Editing a minibinder against a DUF4399 domain protein

The starting design was a helical minibinder of 74 residues, set against a DUF4399 domain-containing protein from the Bacteroidota/Chlorobiota group.

Target sequence: MKFVLPLLAAISLFSAACRQEASSPETPAAADTVRVYFITPVDGDTVRSPVTIQMGVEGVRLAPAGTMEEGTGHLHILIDTDFIAPGQVIPNDSLHRHYGTGAAEATLELPAGPHTLRLQLADGAHIALEGDAYRDEIQIVVVK

Starting binder sequence: GDDDNDYYSAEEYVADALRYLMQMREQGTSRAKVREMLEKLRRYFGEQMPGADREMFEREFREFEREVFSAAAQ

All structures and binding changes described here were computed by a predictive model, not measured.

The binder's first helix lay across several target loops. Its Tyr13 nestled among target His76, Pro91, Asn92, His98 and His126, hydrogen bonding to the backbone of target Ile90 and, through its own backbone, to target His126. Farther along, binder Tyr20 bridged target segments Gly66 to Met68 and Asp123 to Ala125, while binder Gln23, Met24 and Gln27 gathered around target Met68. The binder's acidic N-terminal loop ran beside target Arg97 to Thr101, and Leu41 and Tyr44 of its second helix met target Ile127 and Val89, respectively. This design was the first baseline. Below, residues belong to the binder unless assigned to the target.

Round 1 introduced Ser9Glu/Tyr13Phe/Leu41Asp, and predicted binding was greatly reduced. The variant could not be placed reliably on the target. Phenylalanine lacks the hydroxyl that had linked Tyr13 to target Ile90, aspartate put a charge where leucine had met nonpolar target Ile127, and glutamate added another near target Asn92. Any of these could have contributed.

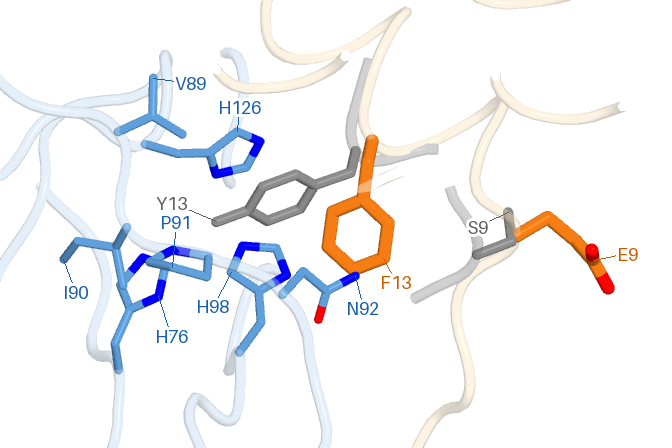
Tyr13Phe and Ser9Glu overlaid on the earlier pose near target Ile90, Asn92 and His126, with old side chains in gray, new ones in orange and target residues in blue. Only one of the repeated predictions is pictured each time, with dashes for its possible hydrogen bonds; the text follows the consensus of the predictions, so the two can differ.

Round 2 tried Asp3Leu/Lys40Tyr/Leu41Val, which ranked far lower. No dependable complex emerged. Leucine could not keep the side-chain hydrogen bond from Asp3 to target Tyr99, and valine offered less reach toward target Ile127, while Lys40 had held no stable contact to lose. The effects could not be separated.

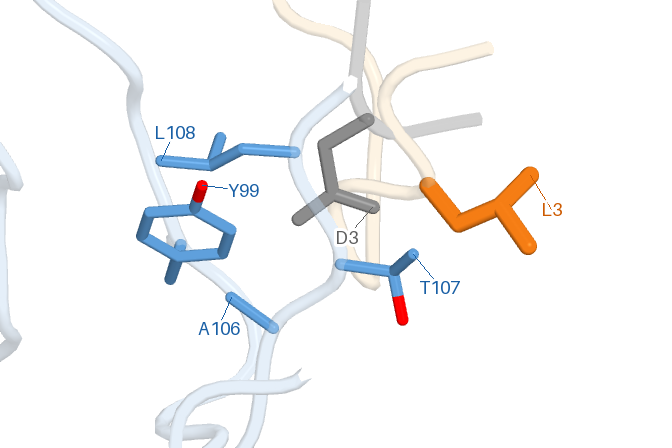
Asp3Leu beside target Tyr99 and Ala106 to Leu108.

In round 3, Asp6Gly/Lys40Ile improved predicted binding. Asp6 had hydrogen bonded to target Thr101 and the backbone of target Gly100, whereas glycine only grazed target His98 and Tyr99. On the second helix, Ile40 came into light contact with target Gly87, Val89 and Ile127. Glycine may have let the loop settle differently, and isoleucine may have suited that nonpolar patch better than lysine, but neither was tested alone. Both edits entered the baseline.

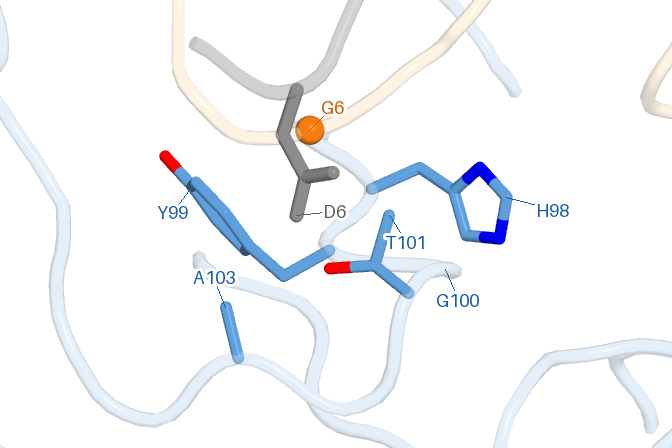
Asp6Gly beside target His98 to Thr101.

Round 4 made the edit Tyr44Ile, and the variant was predicted to bind more weakly. In the baseline, the tyrosine lay against target Val89 and Pro91 and hydrogen bonded to the backbone of target Asn92. Isoleucine reached only target Gln88 and Val89, and Tyr13 also lost its contact with target Pro91. New contacts along the first helix apparently did not make up for the ring's reach and hydroxyl.

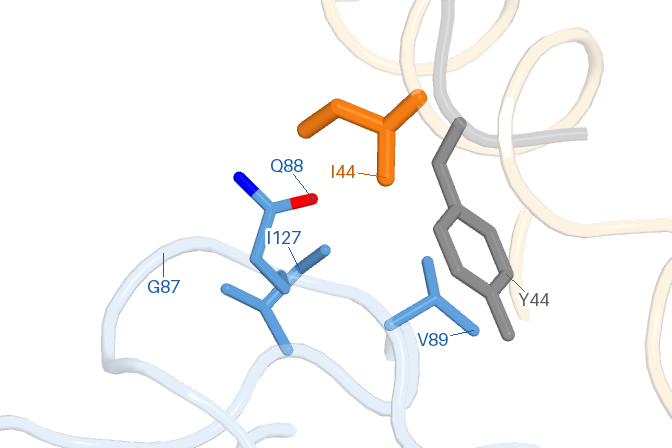
Tyr44Ile near target Gln88 and Val89, with the old binder overlaid on the new pose.

Round 5 combined Gly6Arg/Tyr20Asn and came out far behind in the prediction. Its placement was uncertain. Small, polar asparagine probably could not cover the two target loops spanned by Tyr20, although a bulky arginine near target His98 and Tyr99 may also have interfered.

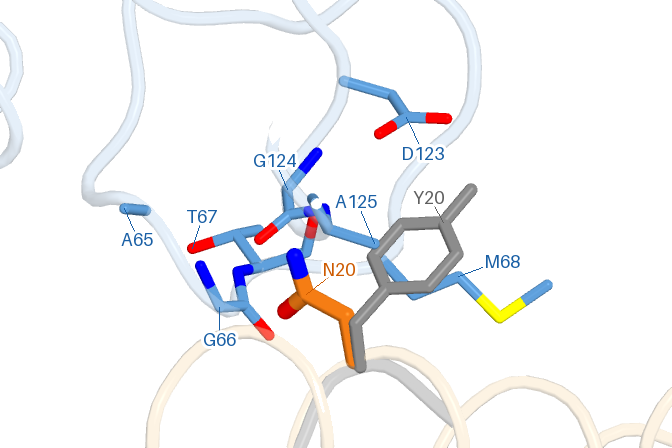
Tyr20Asn overlaid on the earlier pose, between target Ala65 to Met68 and Asp123 to Ala125.

With Tyr8Ser/Asp16His in round 6, predicted binding fell sharply. The model found no convincing arrangement. Serine removed the ring that had rested on target His98, and histidine replaced a compact acid beside target Ala65 and His126. Lost packing and crowding were both plausible causes.

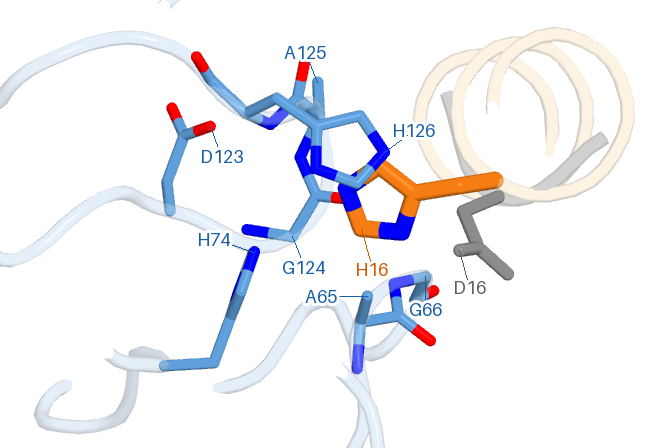
Asp16His overlaid on the earlier pose near target Ala65, His74 and His126.

Round 7 tested Gly1Gln and left predicted binding essentially unchanged. Neither residue engaged the target consistently from the tip of the chain. Elsewhere, Asp16 gained a hydrogen bond to target His126 while Ala17 lost contact with target Ala125. The edit was not kept.

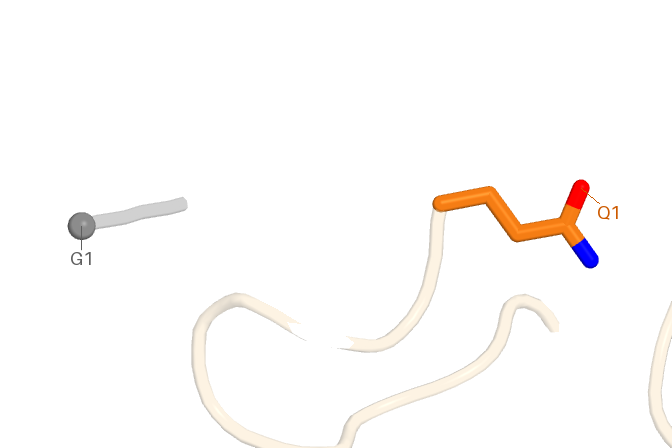
Gly1Gln with the old binder overlaid on the new pose and no target residue near enough to draw.

In round 8, Thr29Ile ranked about level with the baseline. Threonine, in the loop after the first helix, had made no lasting contact, whereas isoleucine leaned against target Met68, as did Gln27. This extra packing brought no clear predicted benefit, so threonine stayed.

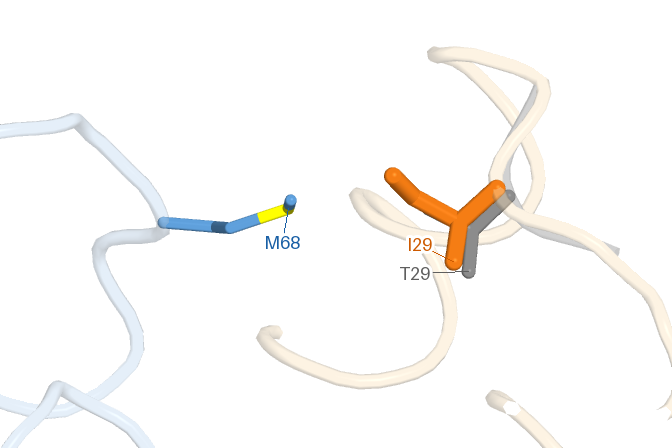
Thr29Ile beside target Met68.

Round 9 paired Tyr20Asn/Met24Phe, and the variant was predicted to bind much more weakly. It had no trustworthy placement. A second large loss with Asn20 strengthened the case for a ring there, but replacing flexible Met24 with a rigid phenylalanine beside target Met68 could also have been costly.

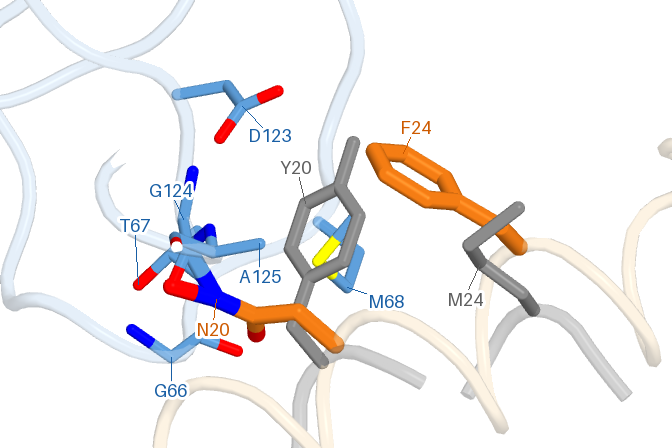
Tyr20Asn and Met24Phe near target Gly66 to Met68 and Asp123 to Ala125.

Round 10 brought Tyr13Asn/Gln27Leu, which ranked far lower. The complex was too uncertain to read. Because Tyr13 had been deeply engaged and Gln27 only brushed target Met68 in the baseline, loss of the tyrosine was the likelier cause.

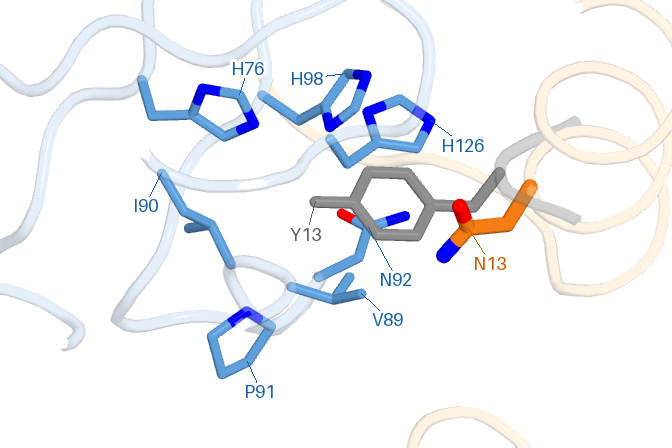
Tyr13Asn among target His76, Ile90, Asn92, His98 and His126.

In round 11, Leu21Met/Leu41Glu greatly reduced predicted binding. No reliable binding arrangement was found. Leu21 had lightly touched target Ala125, and Leu41 had skimmed target Val89, Ala125 and Ile127. Methionine preserved nonpolar character, so suspicion fell mainly on glutamate, whose charge would be poorly accommodated on that patch.

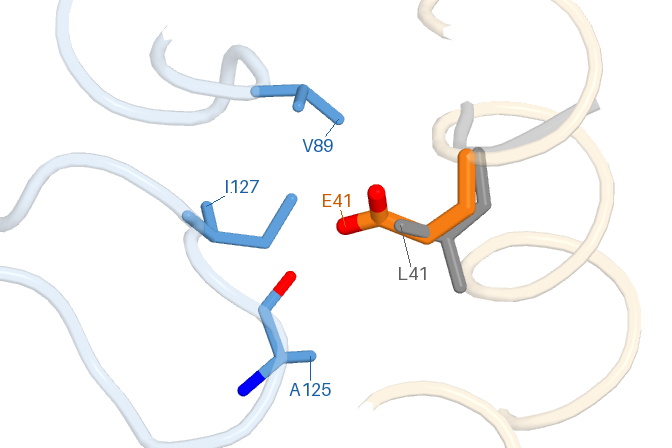
Leu41Glu overlaid on the earlier pose near target Val89, Ala125 and Ile127.

Round 12 applied Gly1Gln/Arg19Ala/Tyr20Phe, and predicted binding was about the same. Phenylalanine retained the tyrosine's contacts except that with target Gly66. Arg19 had only glanced off target Ala65 and Gly66, alanine still grazed the latter, and residue 1 remained free. The ring at position 20 thus seemed more important than its hydroxyl. None of these edits was carried forward.

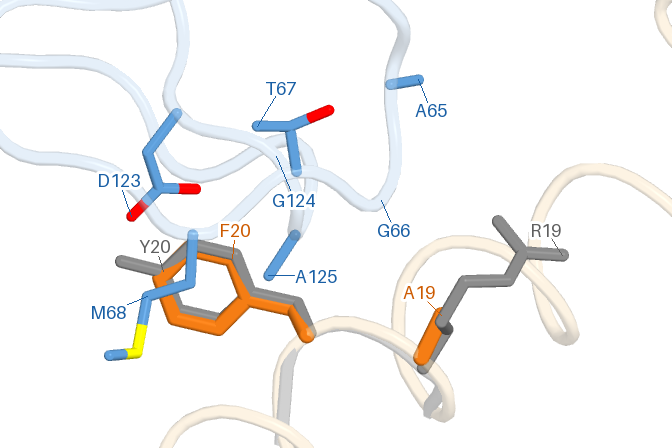
Tyr20Phe and Arg19Ala near target Ala65 to Met68 and Asp123 to Ala125.

Round 13 joined Tyr20Phe/Leu41Phe and came out far behind in the prediction. Phe20 still spanned both target loops, and Phe41 pressed against target Val89 and Ala125. However, Tyr13 lost its contact with target Pro91 and its backbone hydrogen bond to target His126, and Ala17 parted from target Ala125. Since Phe20 had been tolerated in round 12, the larger residue at 41 probably disturbed the seating of the first helix.

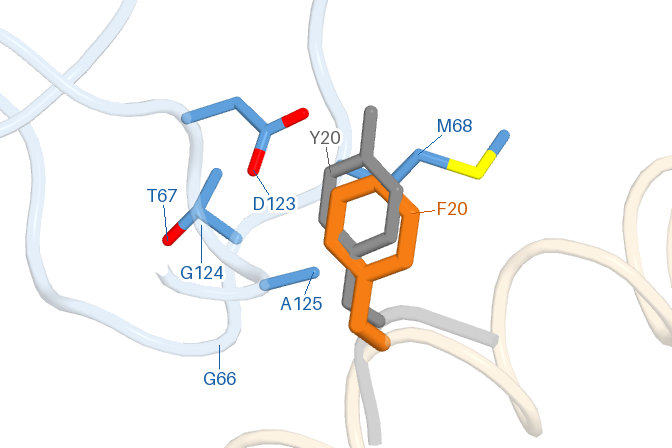
Tyr20Phe between target Gly66 to Met68 and Asp123 to Ala125.

Round 14 tested Tyr8Ile, and the variant was predicted to bind more tightly. Isoleucine preserved both the backbone hydrogen bond to target Asn92 and the packing against target His98. Nearby, Asp4 gained a hydrogen bond between its backbone and that of target Thr107, and Tyr7 gained one to target Arg97. The branched side chain may have favored an extended loop shape suited to these target strands. This variant became the baseline.

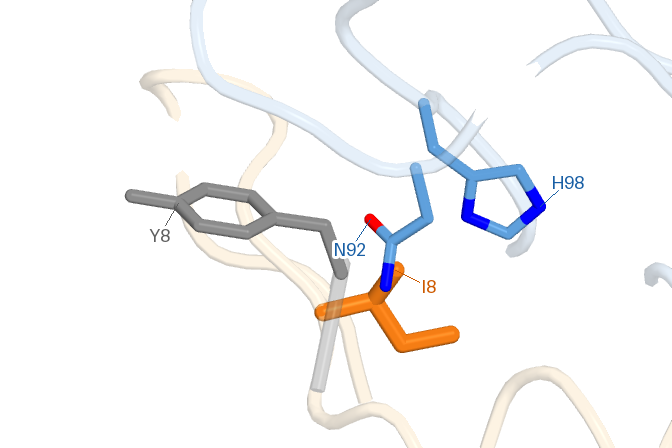
Tyr8Ile beside target Asn92 and His98.

In round 15, Gln23Tyr ranked far lower. Glutamine had hydrogen bonded to the backbone of target Gly66 and Met68 while lying against the methionine. Tyrosine kept only the packing. An amide can donate and accept hydrogen bonds through separate atoms, a geometry that the bulky ring apparently could not reproduce at this loop edge.

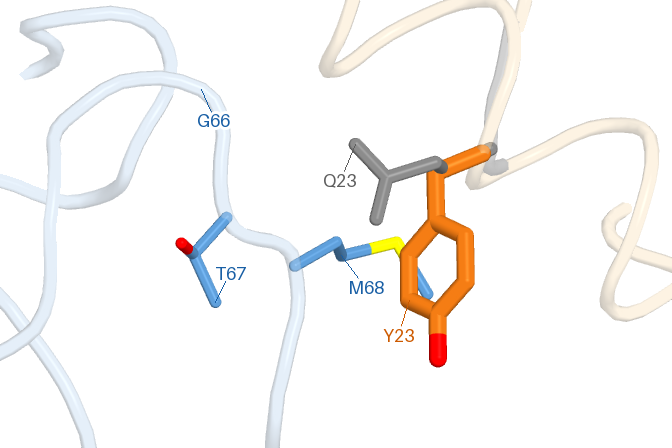
Gln23Tyr beside target Gly66, Thr67 and Met68.

Round 16 made the edit Asp53Glu, with predicted binding effectively unchanged. Both acids, on the third helix, stayed out of the interface. Asp16 gained a hydrogen bond to target His126 and Met37 met target Ile127, while Ala17 lost target Ala125. The baseline was retained.

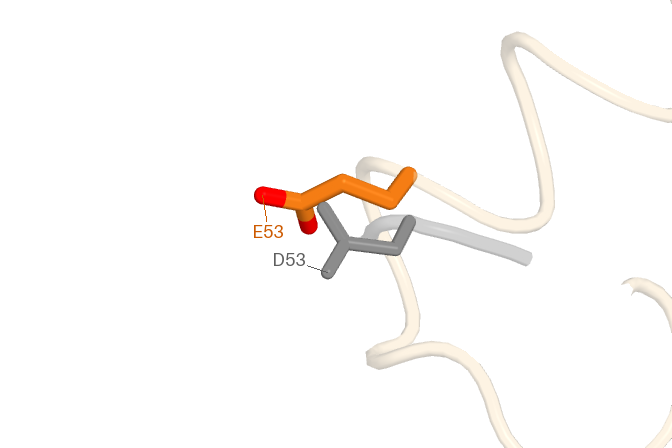
Asp53Glu, with no target residue near enough to draw.

With Tyr13Ser in round 17, predicted binding was greatly reduced. Serine maintained none of the tyrosine's contacts, and the binder adopted a different pose. This edit isolated position 13, suggesting that its large ring among target His76, His98 and His126, together with the bond to target Ile90, anchored the binder.

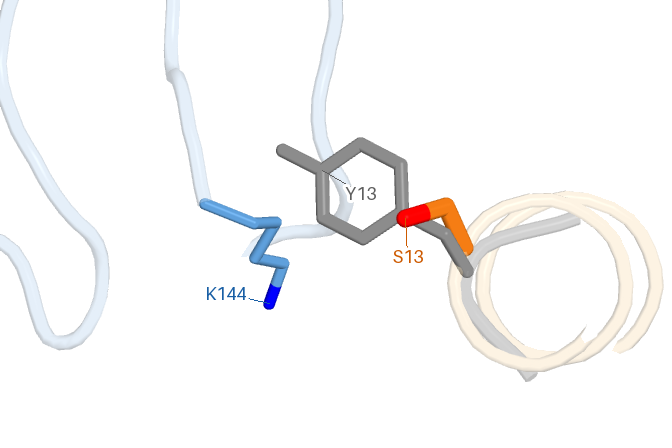
Tyr13Ser and target Lys144, with the old binder overlaid on the new pose.

Round 18 introduced Glu26Ala/Met49Ala/Gly51Pro, which came out ahead in the prediction. None of these positions held a persistent target contact before or after, although Met37 now rested against target Ile127. The contacts did not readily explain the gain. Alanine may have steadied the first helix, or the other edits the turn into the third. All three passed into the baseline.

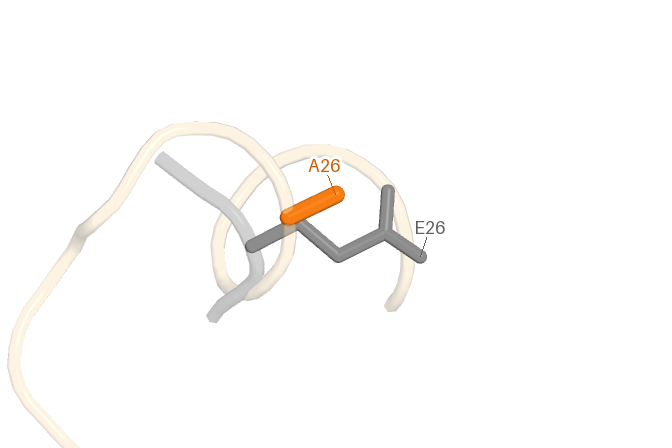
Glu26Ala, with no target residue near enough to draw.

Round 19 applied Gly1Gln to this baseline, and it ranked about the same. Glutamine made a faint contact with target Thr101 that glycine had lacked, apparently too little to matter, and it was not kept.

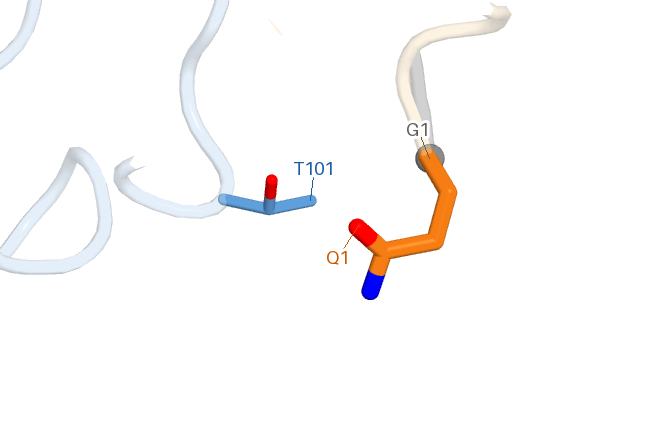
Gly1Gln near target Thr101.

The best design was therefore that of round 18, carrying Asp6Gly/Tyr8Ile/Glu26Ala/Lys40Ile/Met49Ala/Gly51Pro. It ranked far higher than the start, and its interface was predicted with confidence.

Final binder sequence: GDDDNGYISAEEYVADALRYLMQMRAQGTSRAKVREMLEILRRYFGEQAPPADREMFEREFREFEREVFSAAAQ

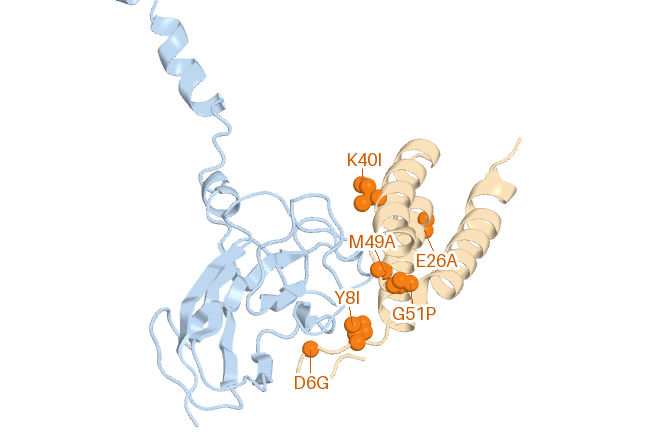
The whole final complex, with the target in pale blue, the binder in pale orange and side chains that differ from the start as orange spheres.

Against this target, the predictions favored two aromatic anchors on the first helix: tyrosine at 13 among the target histidines, and tyrosine, or probably phenylalanine, at 20 between the target loops bearing Met68 and Ala125. They also favored side chains able to hydrogen bond to the target backbone, namely glutamine at 23 and tyrosine at 44. Near target Val89 and Ile127, the preferred design offered medium-sized nonpolar residues in Met37, Ile40 and Leu41. Its N-terminal loop, with Gly6 and Ile8, used its own backbone to bond to target Asn92, Arg97 to Tyr99, and Thr107.

The predictions argued against a small polar residue at 13, tyrosine at 23 and isoleucine at 44. Less directly, because the edits came in combinations, they disfavored asparagine at 20 and an acidic, smaller or bulkier replacement for Leu41. Extra contacts at the rim, from positions 1 and 29, made little predicted difference. The gains came with the anchors intact and the surrounding loops and helices adjusted.